# Side-chain recognition between a helical minibinder and a RovC-like domain

The target is the RovC-like DNA-binding domain of a bacterial transcription factor associated with type VI secretion.

Target sequence: MVRRPRPSPDPNIIACAPDVPELTDYDYTLFICYVRLLDAEKEGADWREVAKIVLKADPDRDFVYAKRCYDTHLARAHWMTKHGYRHLLREADDEW

Starting binder, 64 residues: MSEKTRQLFKKLDSLLPHPQENEKAIRSTIKEIYSELRKSKDSTTPLDFIVIRLVELAVDLIFN

Co-folded model of the target and the binder:
């Protein structure tokens, strides 16, 4: 794996976010969404609206899917703030 | 990425393992990185801004 995909404003979102201790190509495509999820949580936004708008997962159409999608992606976003950002710093500056 | 920006990210990475002792230095370094990224538009990528935003959010969560 020589090259990472670019962050996407409209990524292909899967039902369950990764649950591994390392950055994935999926994470790179999702970085904008992860930031949006964290910003929305910090502002106290309703998870139902956030899932619909940020993740394109409408709880009125499929509650179980939307709830799982929201919960796993938010957990992954928090993993980014606790662990993933340090991996990202090292990958971005791998010239040393 | 400019050499100054690279050094600032390395400084930040060295401070983050001991966040309670280094809060002021961490916040100051984040501000310096934003300043450098704005000054250097032709060497700045969208990923650079995403990285510093994630770090800023991580720092906010640490001190909440």
């Amino acid at each position: 794996m020589v090259r990472r995909p670019r962050p996407s404003p409209d990524p292909n979102i899967i039902a369950c976010a990764p649950d591994v201790p390392e950055l994935t190509d999926y994470d790179y495509t999702l970085f904008i969404c992860y930031v949006r999820l964290l910003d929305a949580e910090k502002e106290g936004a309703d998870w139902r609206e956030v899932a619909k708008i940020v993740l394109k997962a409408d709880p009125d159409r499929d509650f179980v899917y939307a709830k799982r999608c929201y919960d796993t992606h938010l957990a992954r976003a928090h993993w980014m703030t606790k662990h993933g950002y340090r991996h990202l710093l090292r990958e971005a500056d791998d010239e040393w | 990425m400019s050499e100054k920006t690279r050094q600032l990210f390395k400084k930040l990475d060295s401070l983050l393992p001991h966040p309670q002792e280094n809060e002021k230095a961490i916040r100051s370094t984040i501000k310096e990185i934003y300043s450098e990224l704005r000054k250097s538009k032709d060497s700045t990528t969208p990923l650079d801004f995403i990285v510093i935003r994630l770090v800023e959010l991580a720092v906010d969560l640490i001190f909440n």

The binder rests on the target with its first and third helices. Along helix 3, Leu47, Ile50, Val51, Leu54, Val55, Leu57, Ala58 and Leu61 cover a largely nonpolar target surface that includes Phe31, Val35, Leu38, Met80, Tyr85 and Leu88. Beside them, binder Arg53 and Asp60 form salt bridges with target Asp39 and Lys42. From helix 1, Phe9 and Leu16 meet target Leu89 and Tyr85, Arg6 and Lys10 pair with target Asp93, and Asp13 pairs with target Arg86.

Each variant is compared with its parent, the best design up to that point. All structures and changes in binding are predictions, not measurements.

## 1. A58T

Carrying A58T, the binder is predicted to bind worse than the parent. Ala58, on helix 3, fits against target Thr81 and Tyr85. The variant cannot be placed reliably on the target, so its contacts are unknown, but threonine may bring a hydroxyl group into a sheltered spot with no suitable partner. Alanine stays.

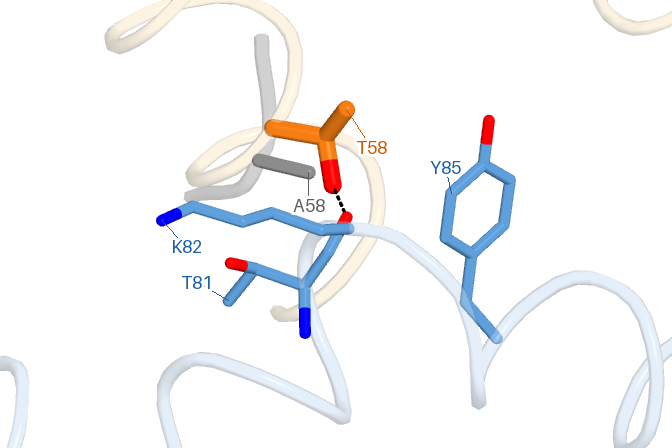
A58T beside target Thr81, Lys82 and Tyr85, with the old side chain in gray, the new one in orange and target residues in blue. Here and below, any dashes link polar atoms that lie close in one sampled model; the description keeps to bonds found in a majority of the models.

## 2. D13E

What D13E produces is essentially unaltered predicted binding. On helix 1, Asp13 forms a salt bridge with target Arg86, whereas the longer glutamate only grazes target Arg90. New packing of binder Phe9 on target Trp96, and of binder Val55 on target Leu89, may offset the loss. The parent is retained.

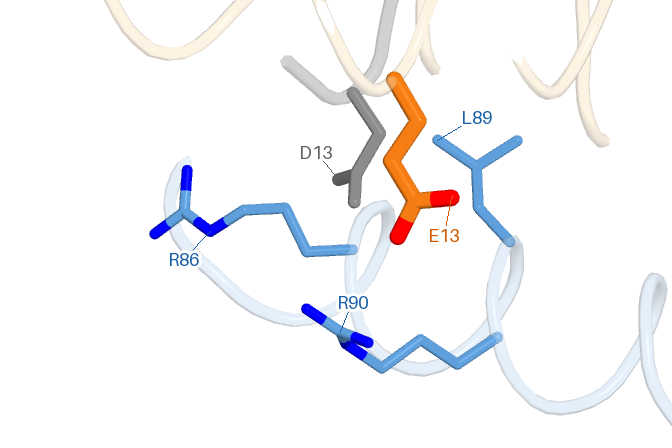
D13E with target Arg86, Leu89 and Arg90.

## 3. Q7Y

Should the binder carry Q7Y, its affinity is expected to hold steady. Neither glutamine nor tyrosine makes a lasting target contact from this helix 1 position. Packing shifts elsewhere, with binder Val51 trading target Leu89 for Trp96, but the added ring finds no partner and is not kept.

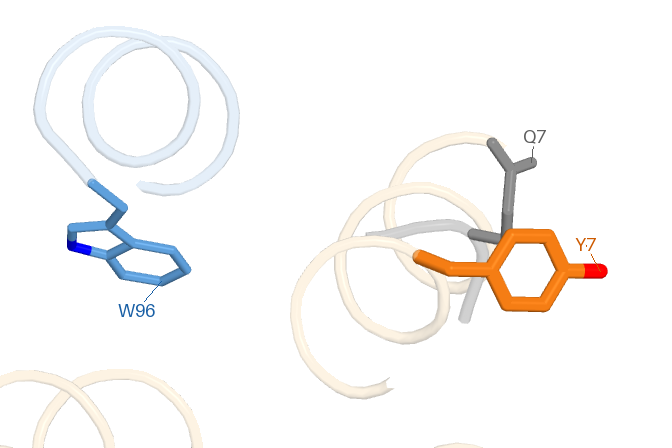
Q7Y with target Trp96.

## 4. L54E

With L54E, the modelled binder binds less well than the parent. Leu54 lies midway along the binding face of helix 3, against target Val35 and Met80. No dependable arrangement emerges for the variant. A likely cause is the cost of stripping water from a carboxylate to bury it among nonpolar side chains. Leucine remains.

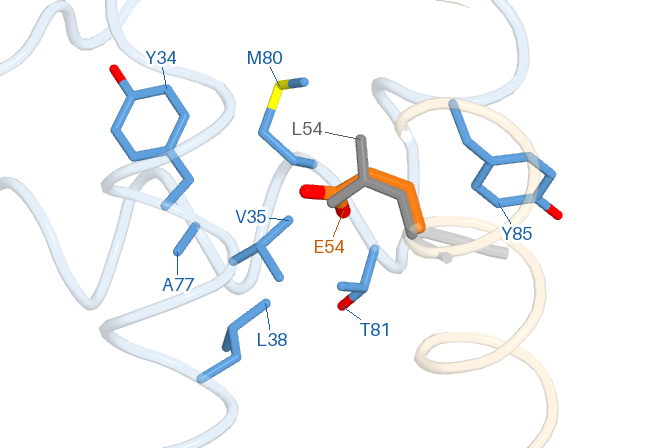
L54E among target residues including Val35, Leu38, Met80 and Tyr85.

## 5. L57N

The computed result of L57N is much the same binding. Leu57, on helix 3, leans on target Leu38. Asparagine preserves that contact and adds a hydrogen bond to target Lys42, while binder Ala58 loses touch with target Tyr85. The polar gain may simply balance the loss of nonpolar surface, and the parent stands.

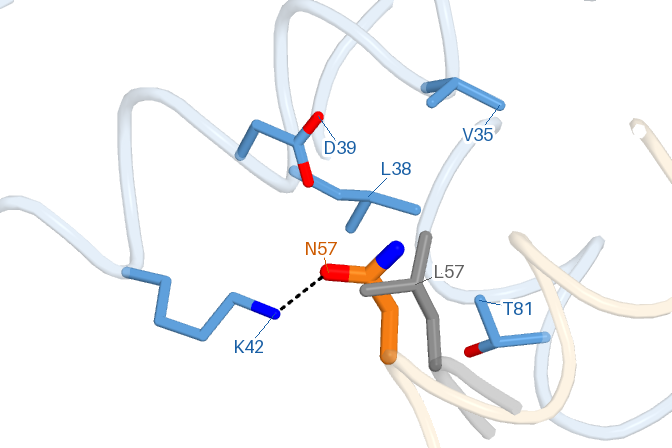
L57N with target Leu38, Asp39 and Lys42.

## 6. L47G, V51F and A58Y

Should the binder carry L47G, V51F and A58Y together, its predicted affinity falls. All three sites face the target from helix 3: Leu47 meets target Phe31, Val51 meets Leu88 and Leu89, and Ala58 meets Thr81 and Tyr85.

The position of the variant on the target is uncertain. Glycine removes a packing side chain and tends to loosen a helix, and the two aromatic rings may crowd the interface, but no single mutation can be blamed. None is carried forward.

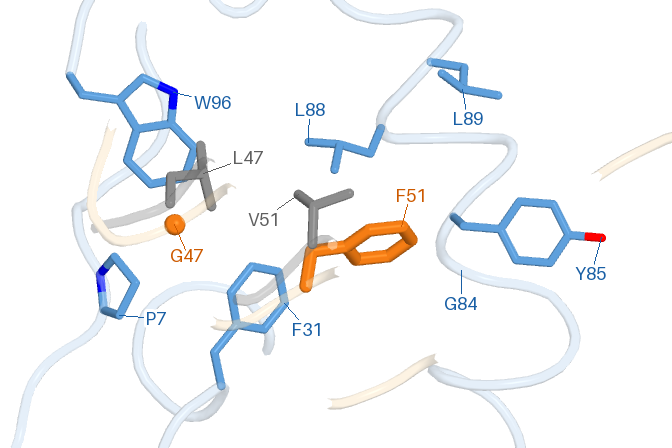
V51F and L47G with target Pro7, Phe31, Leu88, Leu89 and Trp96.

## 7. E3D, L16V and V51M

Carrying E3D, L16V and V51M, the binder is predicted to bind like the parent. On helix 1, position 3 has no persistent target contact with either acid, and shortening Leu16 to valine leaves only a glancing touch on target Tyr85. On helix 3, Met51 keeps valine's contact with target Leu88 but not with Leu89. The thinner packing is tolerated in this combination, which is set aside.

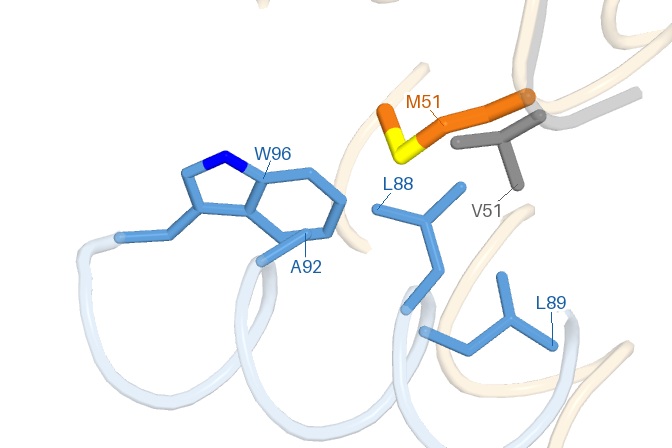
V51M with target Leu88, Leu89, Ala92 and Trp96.

## 8. L57H

What L57H produces is tighter predicted binding. Like leucine, histidine lies against target Leu38, and it also forms a hydrogen bond with target Asp39. The imidazole appears to suit this border between nonpolar and charged surface, offering a flat face for packing and a ring nitrogen for the carboxylate. This variant becomes the parent.

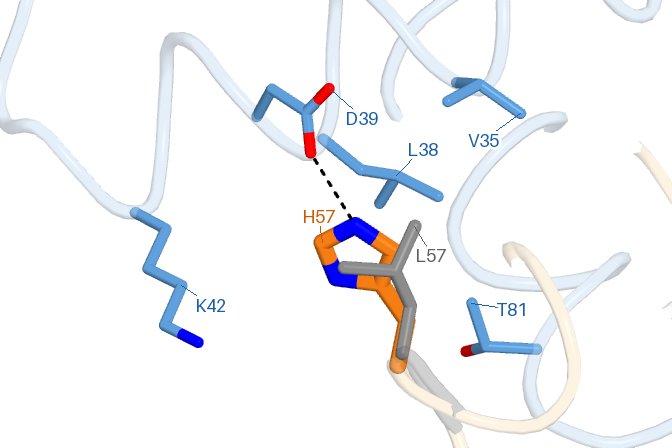
L57H with target Val35, Leu38, Asp39 and Lys42.

## 9. L16F

If the binder takes on L16F, its computed affinity rises sharply. Leu16 reaches only target Tyr85, whereas phenylalanine spreads across Tyr85, Arg86 and Leu89. The broad ring plausibly fills space that leucine leaves open and seats helix 1 more fully.

Other contacts move with it. Binder Asp13 gains a backbone hydrogen bond with target Arg86, binder Leu61 reaches target Lys82, and binder Val55 takes over from Val51 against target Leu89. L16F joins L57H in the parent.

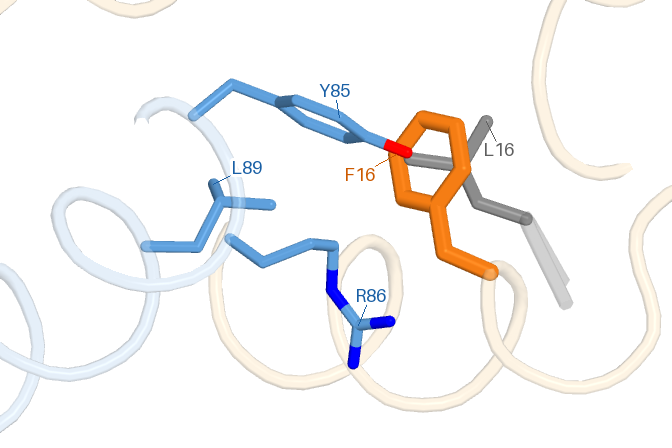
L16F with target Tyr85, Arg86 and Leu89.

## 10. H57N

Carrying H57N, the binder is predicted to bind far worse than the parent. Both side chains touch target Leu38 and Thr81, but asparagine hydrogen-bonds to target Lys42 in place of Asp39, which suggests that the choice of partner matters. Asparagine matches leucine in variant 5 and histidine surpasses it in variant 8, so the direction is consistent, although the contacts do not fully explain so large a drop. His57 stays.

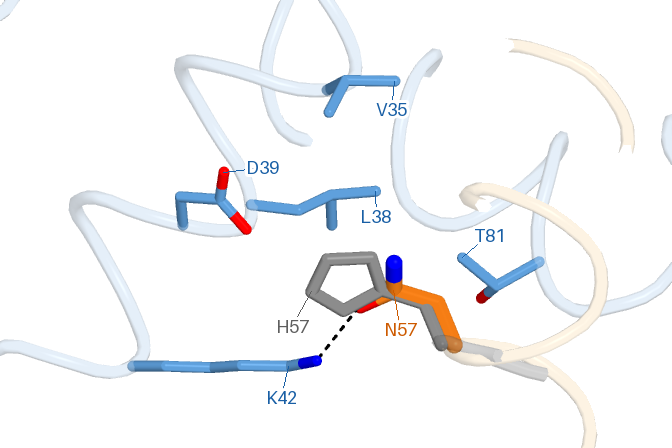
H57N with target Leu38, Asp39, Lys42 and Thr81.

## 11. P17D

The modelled effect of P17D is stronger binding. Pro17, on helix 1, merely rests against target Arg86, while aspartate forms a salt bridge with it. Binder Phe16 adds a backbone hydrogen bond with the same arginine, and binder Arg6 recovers its pairing with target Asp93, though binder Val55 eases away from target Tyr85. Charge complementarity is the simplest reading, perhaps helped by release of proline's backbone constraint. The mutation is carried forward.

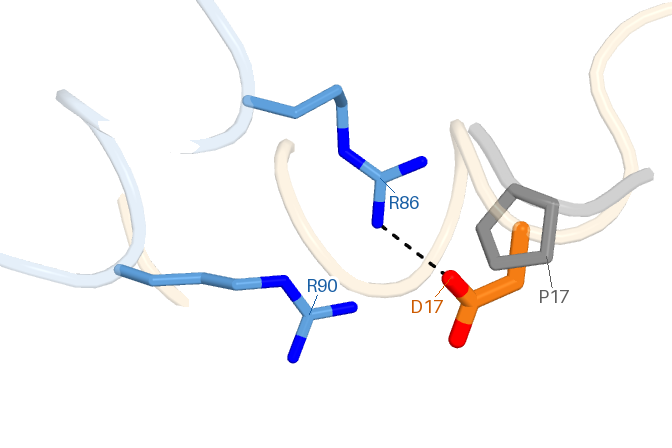
P17D with target Arg86 and Arg90.

## 12. I50A

Should the binder carry I50A, its affinity is expected to fall. From helix 3, Ile50 covers target Pro7, Phe31 and Ile32, whereas alanine scarcely reaches target Phe31 and Val35. Binder Leu54 shifts toward target Met80, Thr81 and Tyr85, and binder Val51 and Asp13 lose contacts with target Leu88 and Arg90, respectively. A methyl group is probably too small for this hydrophobic patch. Isoleucine is retained.

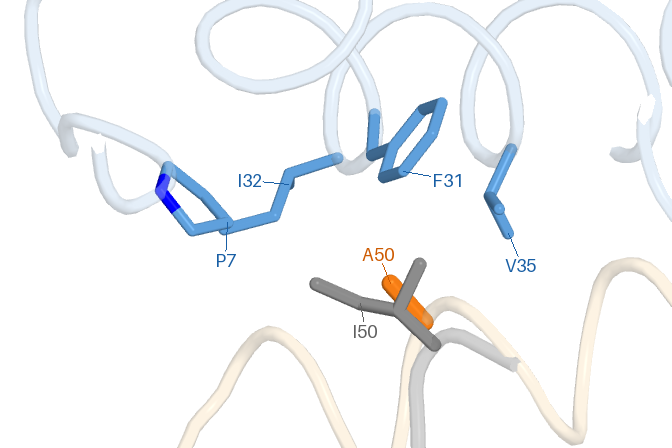
I50A with target Pro7, Phe31, Ile32 and Val35.

## 13. L61R

With L61R, the binder is computed to bind about as well as the parent. Near the end of helix 3, Leu61 lies against target Lys82. Arginine maintains this contact and donates a hydrogen bond to the backbone of target Thr81. The bond may be offset by the cost of holding a flexible, positive side chain beside a lysine. The parent is unchanged.

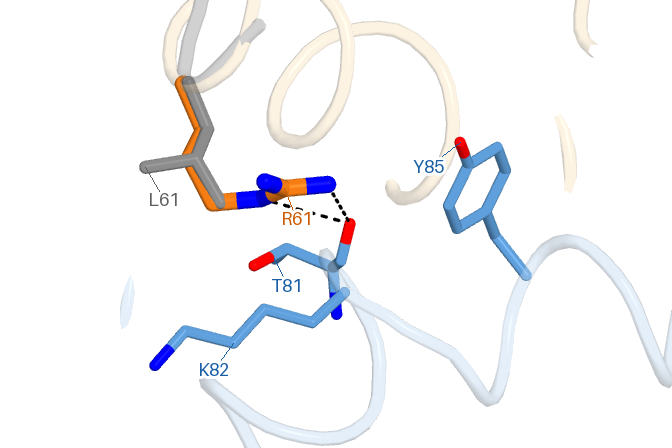
L61R with target Thr81, Lys82 and Tyr85.

## 14. S43D

What S43D yields is no appreciable change in predicted binding. Ser43 sits in the loop before helix 3, and neither it nor aspartate holds a steady target contact in this comparison. The new charge presumably stays in water, and the mutation is not adopted.

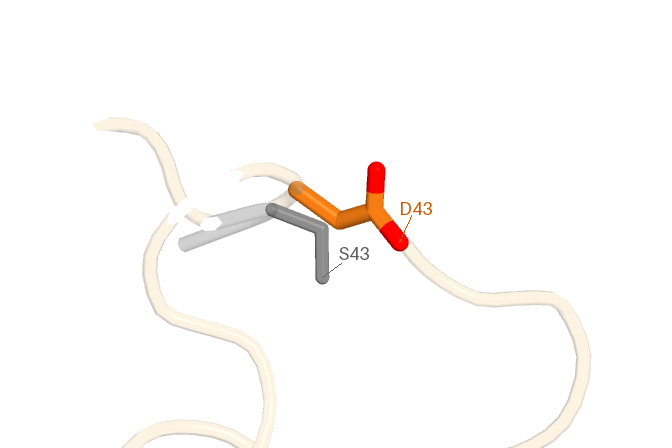
S43D, with no target residue near enough to be drawn.

## 15. D13E

If the present parent takes on D13E, its modelled affinity stays level. Binder Asp13 now has salt bridges with target Arg86 and Arg90, a backbone hydrogen bond with Arg86 and contact with Leu89. Glutamate keeps all of these and adds packing against Arg90. As in variant 2, either acid seems to serve, and aspartate remains.

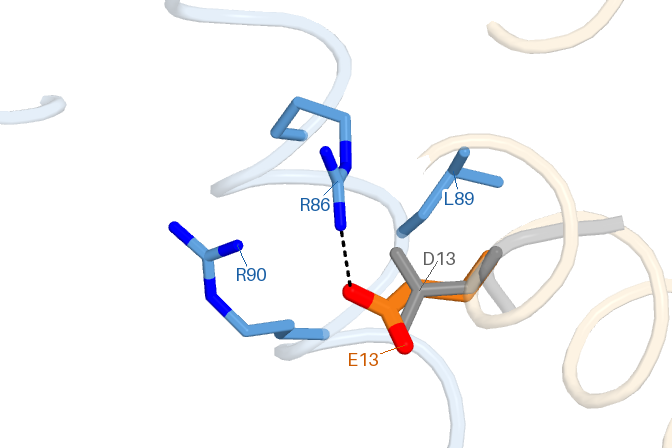
D13E beside target Arg86, Leu89 and Arg90.

## 16. V55F

Carrying V55F, the binder is expected to bind much like the parent. Val55, on helix 3, only brushes target Tyr85 and Leu89, while phenylalanine packs against both. Helix 1 also gains contacts, but binder Leu54 parts from target Phe31 and Val35. The larger ring may redistribute packing without improving the overall fit, and it is not kept.

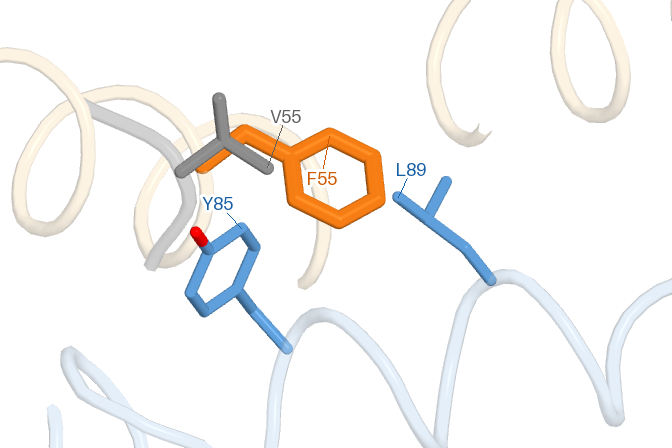
V55F with target Tyr85 and Leu89.

## 17. L47I

The predicted consequence of L47I is nearly unaltered binding. Early in helix 3, Leu47 contacts target Pro7, Phe31 and Trp96. Isoleucine exchanges Phe31 for target Tyr28 and keeps the others, so one aromatic neighbour apparently substitutes for another. The parent keeps leucine.

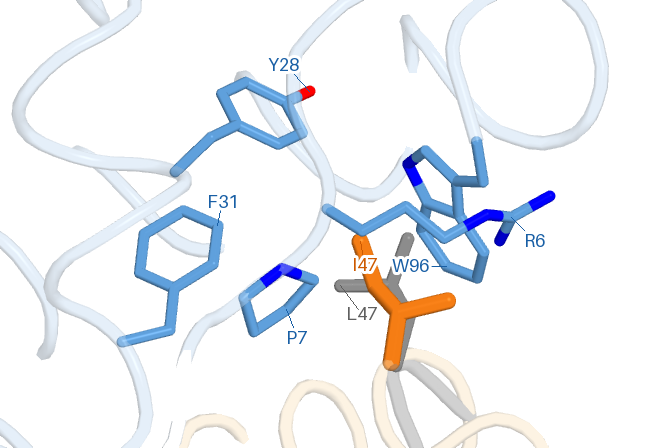
L47I with target Pro7, Tyr28, Phe31 and Trp96.

## 18. R27K, D48A and A58V

Should the binder carry R27K, D48A and A58V, its predicted affinity rises. Position 27, on helix 2, has no lasting target contact with either base, and position 48, on helix 3, only skims target Trp96 before and after. Val58 meets target Thr81 and Tyr85 as alanine does, while binder Leu54 moves from target Phe31 and Val35 to Met80 and Tyr85.

Valine may fill its site more completely. It resembles threonine in shape, which would point to polarity as the difficulty in variant 1. However, D48A also removes a charge and favors helix formation, and no variant separates the three mutations. All are carried forward.

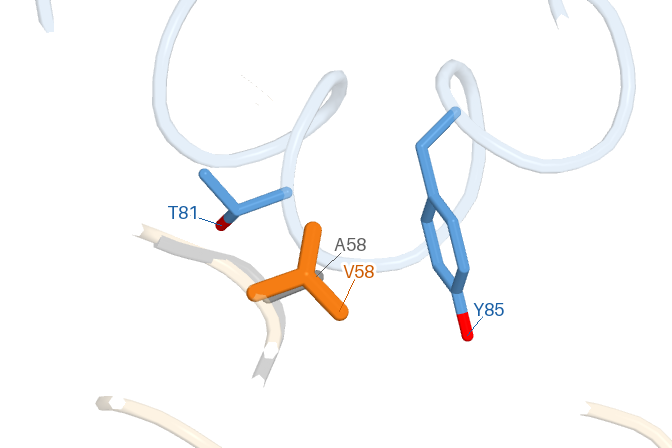
A58V with target Thr81 and Tyr85.

## The resulting design

Variant 18 is the best design overall and is predicted to bind far better than the start. It carries L16F, P17D, R27K, D48A, L57H and A58V, and its interface is modelled with confidence.

Final sequence: MSEKTRQLFKKLDSLFDHPQENEKAIKSTIKEIYSELRKSKDSTTPLAFIVIRLVEHVVDLIFN

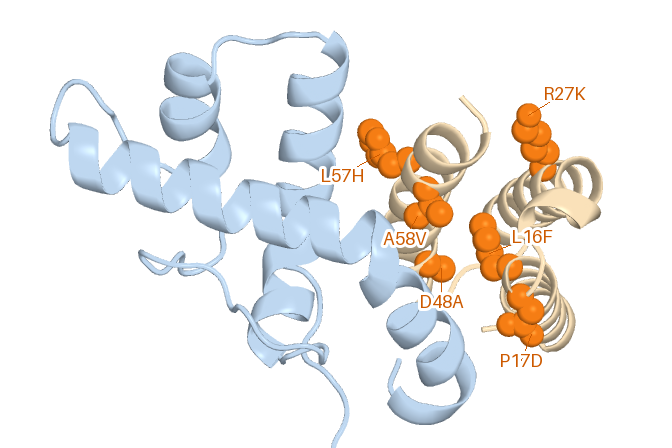
The whole final complex, with the target in pale blue, the binder in pale orange and side chains that differ from the start as orange spheres.

## What this target wants from a binder

The predictions favor a nonpolar ridge along binder helix 3, with a substantial side chain at position 50 for target Phe31 and Ile32, leucine at 54 for target Met80 and Tyr85, and a compact nonpolar residue at 58. Leucine and isoleucine serve equally at 47. At 57 they favor histidine, which both packs against target Leu38 and hydrogen-bonds to target Asp39. Binder Arg53 and Asp60 flank the ridge with salt bridges in the starting and final designs, although no variant tests them.

On helix 1, the predictions favor phenylalanine at 16, spanning target Tyr85, Arg86 and Leu89, together with aspartate at 17 to pair with target Arg86. Either acid suits position 13.

They weigh against a negative charge at binder position 54, threonine at 58, alanine at 50, asparagine in place of His57, and glycine at 47 combined with aromatic rings at 51 and 58. Mutations at 7 and 43 bring no predicted gain, and neither do the extra contacts made from 55 and 61, so a new contact is best judged together with what it costs and what it displaces.